# Nanobody variants against an Agrobacterium vitis DUF1376 protein

The target was a DUF1376 domain-containing protein from Agrobacterium vitis: MSKRLAYHRRYHAEALEGFRGLTLEQRGAYQTILDLIYDNGGPLEYRERWLAGQLNCSVRKARSLVTDLVELGKLYVSDDHMIANRRADIELLDARAVYDATSRAAAEREERKRATKHTDFAPAGRHRKN

The starting nanobody, numbered sequentially along its chain, was: QVQLVESGGALVQPGGSLRLSCAASGFTPLIYVMRWYRQAPGKEREWVAGIRSSDGSTKYEDSVKGRFTISRDDARNTVYLQMNSLKPEDTAVYYCAKVVFTHDVGQDIYWGQGTQVTVSS

Folding the sequences together gives this model.
């Protein structure tokens, strides 16, 4: 499973620009599908019945809304039939880079802790002859 | 790659009917639109009708609405334009087009070679 993105920065002017020209239903579908993509951590398999349930509408309506959004350039469908969004692709890549860097730092801390647990045991002193 | 081959153009009298065919092959994404365009001599190519792959919904240019019907046969990968009540102003080369929507921006349009329709008494 891809790493889900639980939240991201949202700039209101950019969001409003992205909604320009969309009907109320199209905006609702668009935002819901974006949230689903982020929650999934990547593109969504195009399952019409499942998506209709997520949008709380008929399968016919869901199909129409997805088609509208594709024609308007808000979504695209890849060759392997995944629904995606260009901006979300970028945000998810950026989030993965931050996650990987944080995980490496944590792993490096654990390795240092294990290394210090390998402290040499100094035996009690040796006898001297001189 | 996408290939489109139109057929069915002919000379017909005003009031007559004609059915154009467009056989498609090659790349077929899940969501695309098939369209008919036409170009009369000395004029710009103009959109006539379209049909969505996803739900089969159709749209028509105002001057052909009620007279022309676009349809498709998925089993044959073929799109049709049924033209009834033909008028001399329908005389044109008719082009089939496949519109696909790309990841990077906008759309790609693939064109057929065209088929001549002539309406004259």
């Amino acid at each position: 499973m891809s790493k889900r993105l639980a939240y991201h920065r949202r700039y209101h002017a950019e969001a409003l620009e992205g909604f320009r020209g969309l009907t109320l239903e199209q905006r609702g579908a668009y935002q819901t599908i974006l949230d689903l993509i982020y929650d999934n951590g990547g593109p969504l398999e195009y399952r019409e019945r499942w998506l209709a349930g997520q949008l709380n509408c008929s399968v016919r309506k869901a199909r129409s809304l997805v088609t509208d959004l594709v024609e308007l350039g808000k979504l695209y469908v890849s060759d392997d039939h995944m629904i995606a969004n260009r901006r979300a692709d970028i945000e998810l890549l950026d989030a993965r880079a931050v996650y990987d860097a944080t995980s490496r730092a944590a792993a490096e801390r654990e390795e240092r802790k294990r290394a210090t647990k390998h402290t040499d045991f100094a035996p009690a002193g040796r006898h001297r002859k001189n | 790659q996408v290939q489109l081959v139109e057929s069915g153009g002919a000379l017909v009298q005003p009031g007559g009917s004609l059915r154009l065919s467009c056989a498609a092959s090659g790349f077929t994404p899940l969501i695309y639109v098939m369209r008919w365009y036409r170009q009369a001599p000395g004029k710009e190519r103009e959109w006539v009708a379209g049909i969505r792959s996803s739900d089969g919904s159709t749209k028509y240019e105002d001057s052909v609405k009620g007279r022309f019907t676009i349809s498709r046969d998925d089993a044959r990968n073929t799109v049709y334009l049924q033209m009834n009540s033909l008028k001399p102003e329908d005389t044109a080369v008719y082009y089939c087009a496949k519109v696909v929507f790309t990841h990077d921006v906008g759309q790609d349009i693939y064109w057929g070679q065209g088929t001549q329709v002539t309406v004259s008494s």

All structures and binding outcomes here were predicted by computation, and none was measured.

## CDR3 and CDR1

Round 1 made F101K/H103Q in the binder's CDR3. F101 had rested against target V70 and E71, while H103 had hydrogen-bonded to target Y76 and D89 and lain against Y76 and R86. The variant came out far behind in the prediction, so the starting design remained the template. It could not be placed reliably on the target. A charged lysine may have suited the nonpolar V70 poorly, though either mutation could have been responsible.

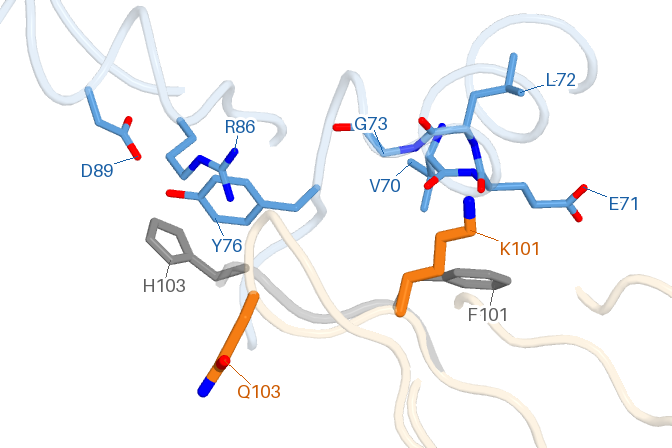
F101K/H103Q overlaid on the earlier pose near target V70, E71, Y76 and D89, with old side chains gray, new ones orange and target residues blue. The close-ups each come from a single predicted structure, whose polar contacts are dashed; only those that persist from model to model count as bonds in the text.

Round 2 replaced the same two residues with F101Y/H103P. Predicted binding was essentially unchanged, and the template was kept. Y101 still met target V70 and E71, P103 touched only Y76, and binder F27 settled against target D79. This suggested that either aromatic ring could serve at 101 and that the histidine's hydrogen bonds were dispensable.

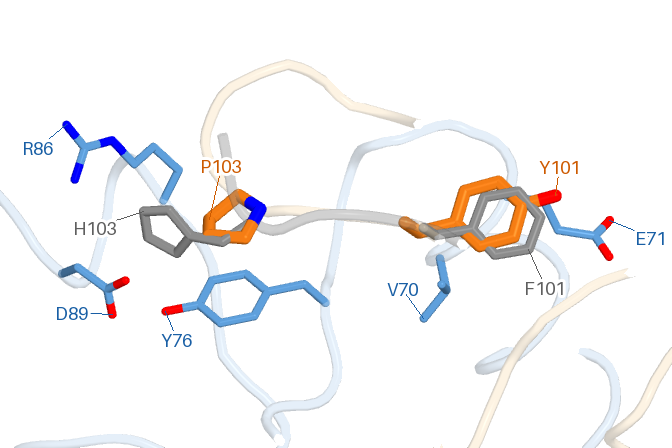
F101Y/H103P beside target V70, E71, Y76, R86 and D89.

In round 3, F27R/H103I changed that histidine along with a CDR1 phenylalanine that only grazed target D79. The pair was predicted to improve binding and became the template. R27 formed a salt bridge with D79, while I103 kept contact with target Y76 but gave up R86 and the hydrogen bonds. The new charge pair was the likelier source of the gain, although neither mutation was tested alone.

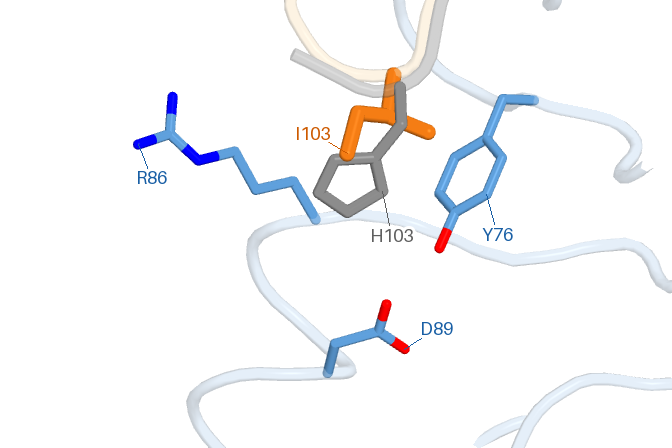
H103I with target Y76, R86 and D89.

## The loops around the target's R63–E71 helix

Round 4 tested R52K/I103P. In CDR2, R52 had lain across target T67 and formed salt bridges with D68 and E71, while I103 had touched target Y76. The prediction put this variant far behind the template, with no dependable binding geometry. Proline at 103 had been tolerated in round 2, so suspicion fell on the lysine, which keeps arginine's charge but lacks its reach and broad guanidinium group.

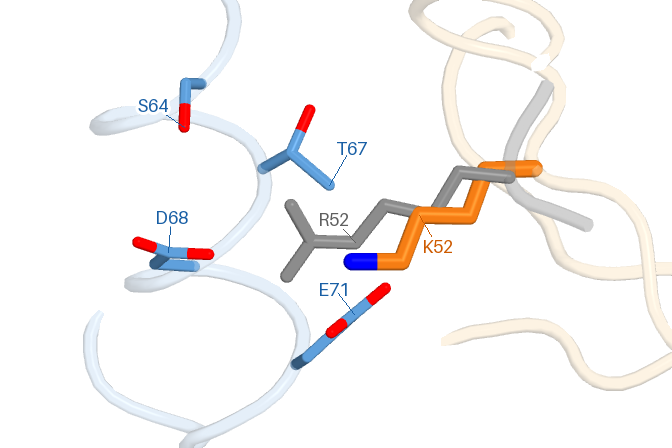
R52K with target S64, T67, D68 and E71.

Round 5 brought R27P/I31Y to CDR1, where R27 had paired with target D79 and I31 had nestled among target T67, V70 and V77. These mutations were predicted to impair binding severely, and the complex was too uncertain to read. Proline could not keep the salt bridge, and tyrosine may have been too bulky for the isoleucine's niche.

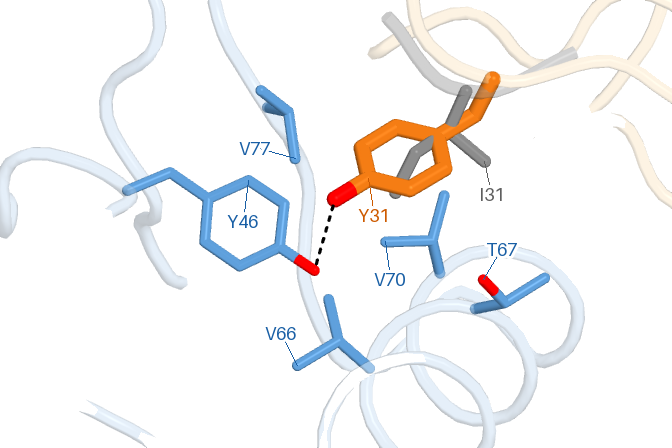
I31Y among target Y46, V66, T67, V70 and V77.

With R52K/V105Q, round 6 changed both the arginine bridging target D68 and E71 and a CDR3 valine lying against target G73. The result fell far behind in the prediction, and no convincing placement emerged. Sharing R52K with round 4 strengthened the case against lysine, without clearing the glutamine.

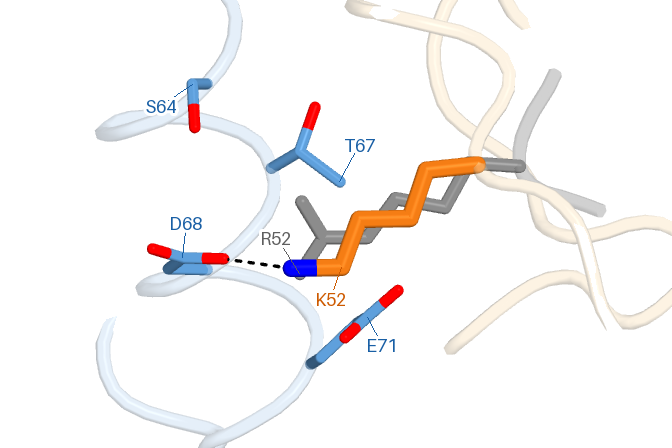
R52K beside target S64, T67, D68 and E71.

Round 7, I31P/V105Y, altered the binder's nonpolar contacts with target T67, V70 and V77 and with target G73, respectively. Predicted binding dropped sharply, leaving no trustworthy contacts to inspect. Proline may have distorted CDR1, or tyrosine may have crowded the target backbone near G73.

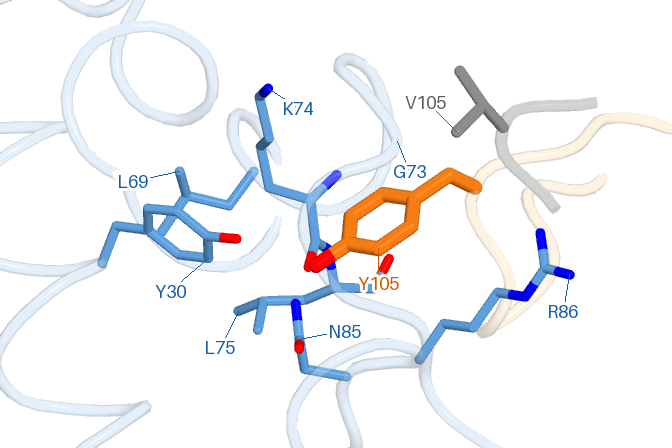
V105Y superimposed on the earlier pose near target L69, G73, K74 and R86.

Round 8 introduced R52Q/V105T, again at the residues facing target D68 and E71 and target G73. It came out far behind in the prediction and lacked a credible docked arrangement. Threonine is close to valine in size, so the lost positive charge at 52 seemed the more probable cause.

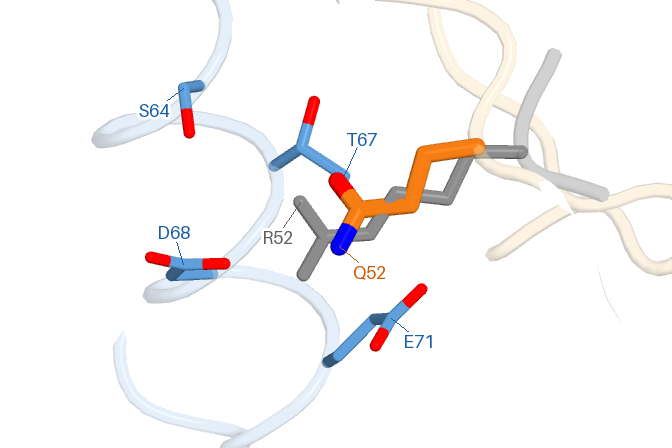
R52Q with target S64, T67, D68 and E71.

Round 9 made S54R/T102A. Binder S54 had touched target R63 and T67 and hydrogen-bonded to the latter, whereas T102 had only brushed target Y76. A large loss of binding was predicted, and the nanobody's position was unresolved. An arginine next to target R63 could have been repelled by the like charge, though the alanine's share was unknown.

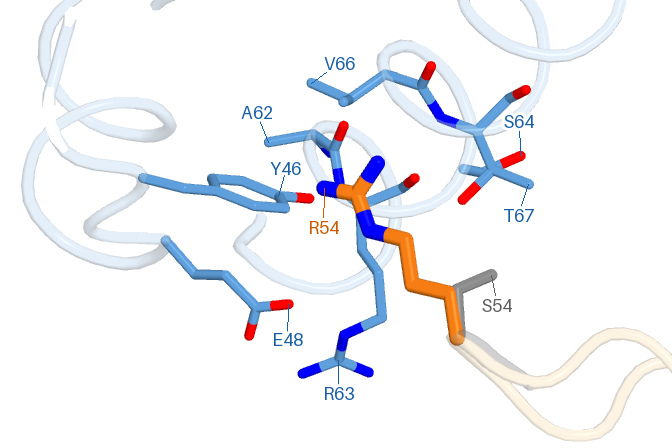
S54R laid onto the earlier pose near target Y46, R63, S64 and T67.

In round 10, R52T/T102A replaced the arginine spanning target D68 and E71 and the threonine skirting target Y76. The pair was predicted to impair binding greatly, so the round 3 design stayed the template. No reliable complex was obtained. A short, neutral threonine presumably could not stand in for R52, but T102A, shared with round 9, also remained suspect.

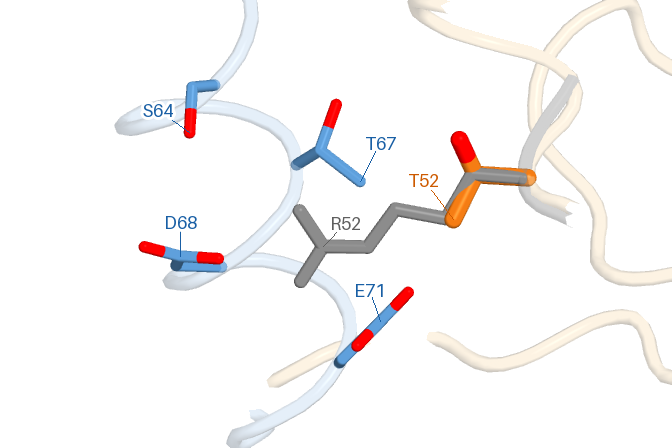
R52T overlaid on the earlier pose with target S64, T67, D68 and E71.

## The flanks near target Y46 and Y76

Round 11 combined S54L/I103R, at the serine hydrogen-bonded to target T67 and the isoleucine resting on target Y76. This variant came out ahead in the prediction and became the template. L54 lost T67 but lay against target Y46 and R63, and neighbouring binder D55 gained contact with target R63 and S64. R103 stayed against Y76, hydrogen-bonded to it and formed a salt bridge with target D89. Added nonpolar burial at 54, charge pairing at 103 or both could have explained the gain.

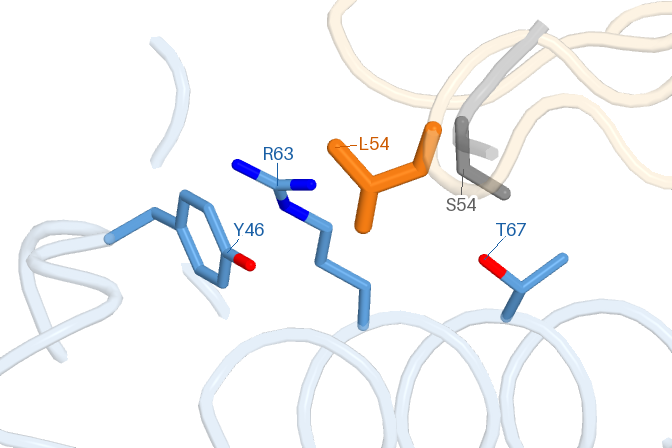
S54L with target Y46, R63 and T67.

Round 12 made the single mutation V105G, at a valine that by then only skimmed target R86. It was predicted to improve binding and was carried into the template. G105 made only marginal contact with target G73, but binder R52 gained a hydrogen bond to the backbone of target S64. The local contacts did not explain the benefit; removing the side chain may have let the nanobody settle differently.

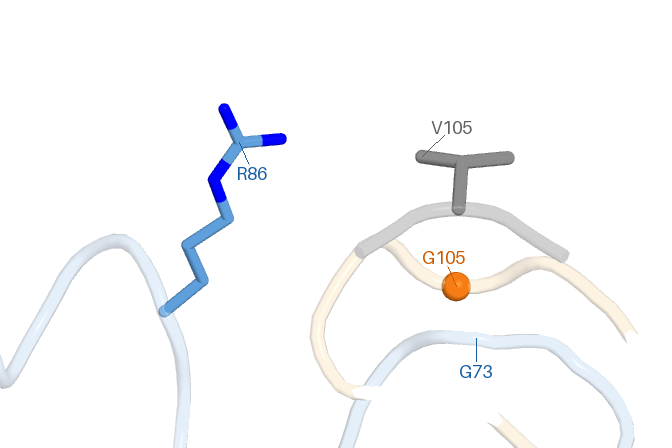
V105G near target G73 and R86.

## Polar positions in CDR2 and CDR3

Round 13 tested R52L/R103F. Binder R52 had engaged target S64, T67, D68 and E71, and R103 had engaged target Y76 and D89. The variant trailed the template by a wide margin in the prediction and had no well-defined placement. Neither nonpolar replacement could form a salt bridge, which probably left the target's acidic groups without partners.

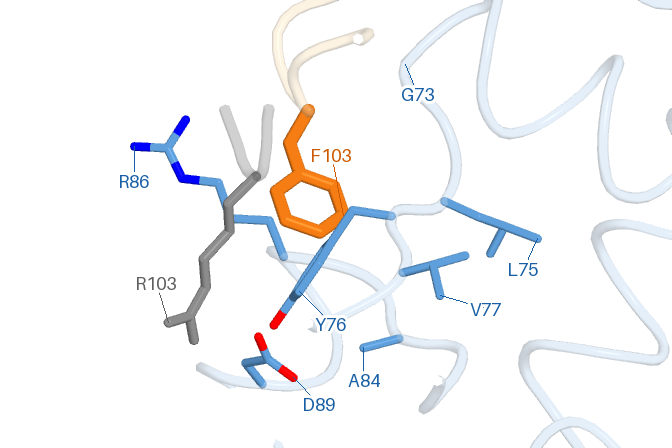
R103F superimposed on the earlier pose near target Y76, R86 and D89.

In round 14, D55Q/T102Y replaced the aspartate beside target R63 and S64 and the threonine at the edge of target Y76. It came out far behind in the prediction. Q55 only grazed target R63, S64 and T67, and Y102 made little contact with Y76. Binder I31 also lost target V66, L54 lost target R63, and R52 lost its hydrogen bond to S64. The aspartate's negative charge may have helped seat CDR2 near R63, or the larger tyrosine may have shifted the loops.

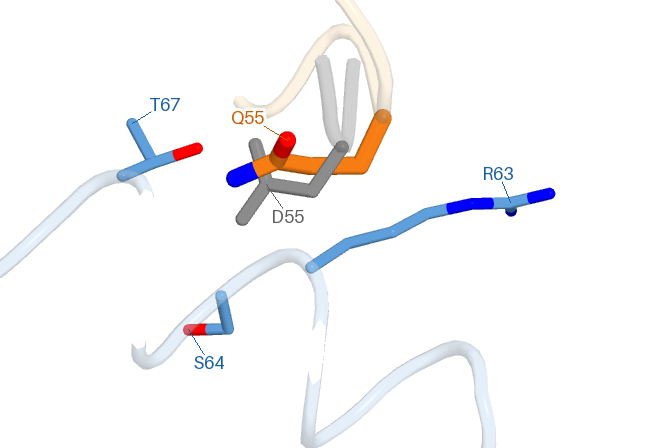
D55Q with target R63, S64 and T67.

Round 15 applied R52L/R103I to the arginines paired with target D68 and E71 and with target D89. Binding was predicted to suffer heavily, and the template stood. There was no reliable structure to interpret, but isoleucine at 103 had been accepted in round 3, so losing R52 probably accounted for much of the drop.

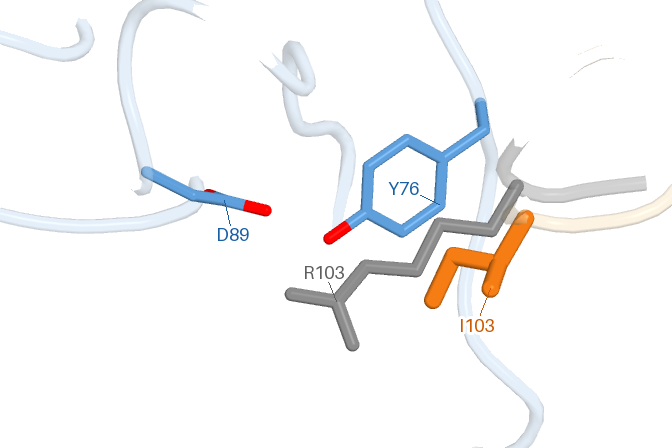
R103I laid onto the earlier pose with target Y76 and D89.

## The whole interface

The best design was the round 12 template, which differed from the start by F27R/S54L/H103R/V105G. It came out far ahead of the start in the prediction, with moderate confidence in its modelled interface.

Its sequence was: QVQLVESGGALVQPGGSLRLSCAASGRTPLIYVMRWYRQAPGKEREWVAGIRSLDGSTKYEDSVKGRFTISRDDARNTVYLQMNSLKPEDTAVYYCAKVVFTRDGGQDIYWGQGTQVTVSS

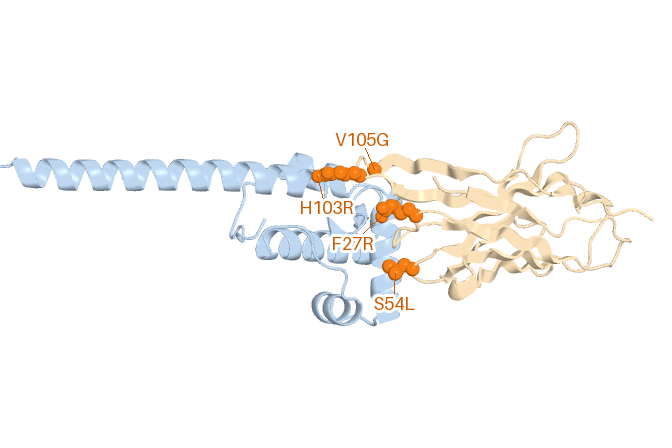
The whole final complex, with the target pale blue, the binder pale orange and side chains that differ from the start as orange spheres.

The predictions favored a binder with a nonpolar centre and arginines facing the target's acidic residues. At the centre, binder L30 covered target Y46, V77 and H81, I31 fitted among V66, T67, V70 and V77, and an aromatic ring at 101 lay over V70 and E71. Around them, binder R52 paired with target D68 and E71, R27 with D79, and R103 with D89, although position 103 also tolerated nonpolar residues against Y76. The preferred design also had leucine at 54 beside target Y46, aspartate at 55 beside target R63, and glycine at 105, the only mutation whose benefit was isolated.

Above all, the predictions argued against replacing R52, since every variant lacking it fell far behind, even with lysine in its place. They also disfavored variants carrying proline at 27 or 31, tyrosine at 31, arginine at 54, glutamine at 55, lysine at 101, a replacement for T102, or a polar or bulky side chain at 105. Each of those changes came with a second mutation, so their individual costs remained uncertain.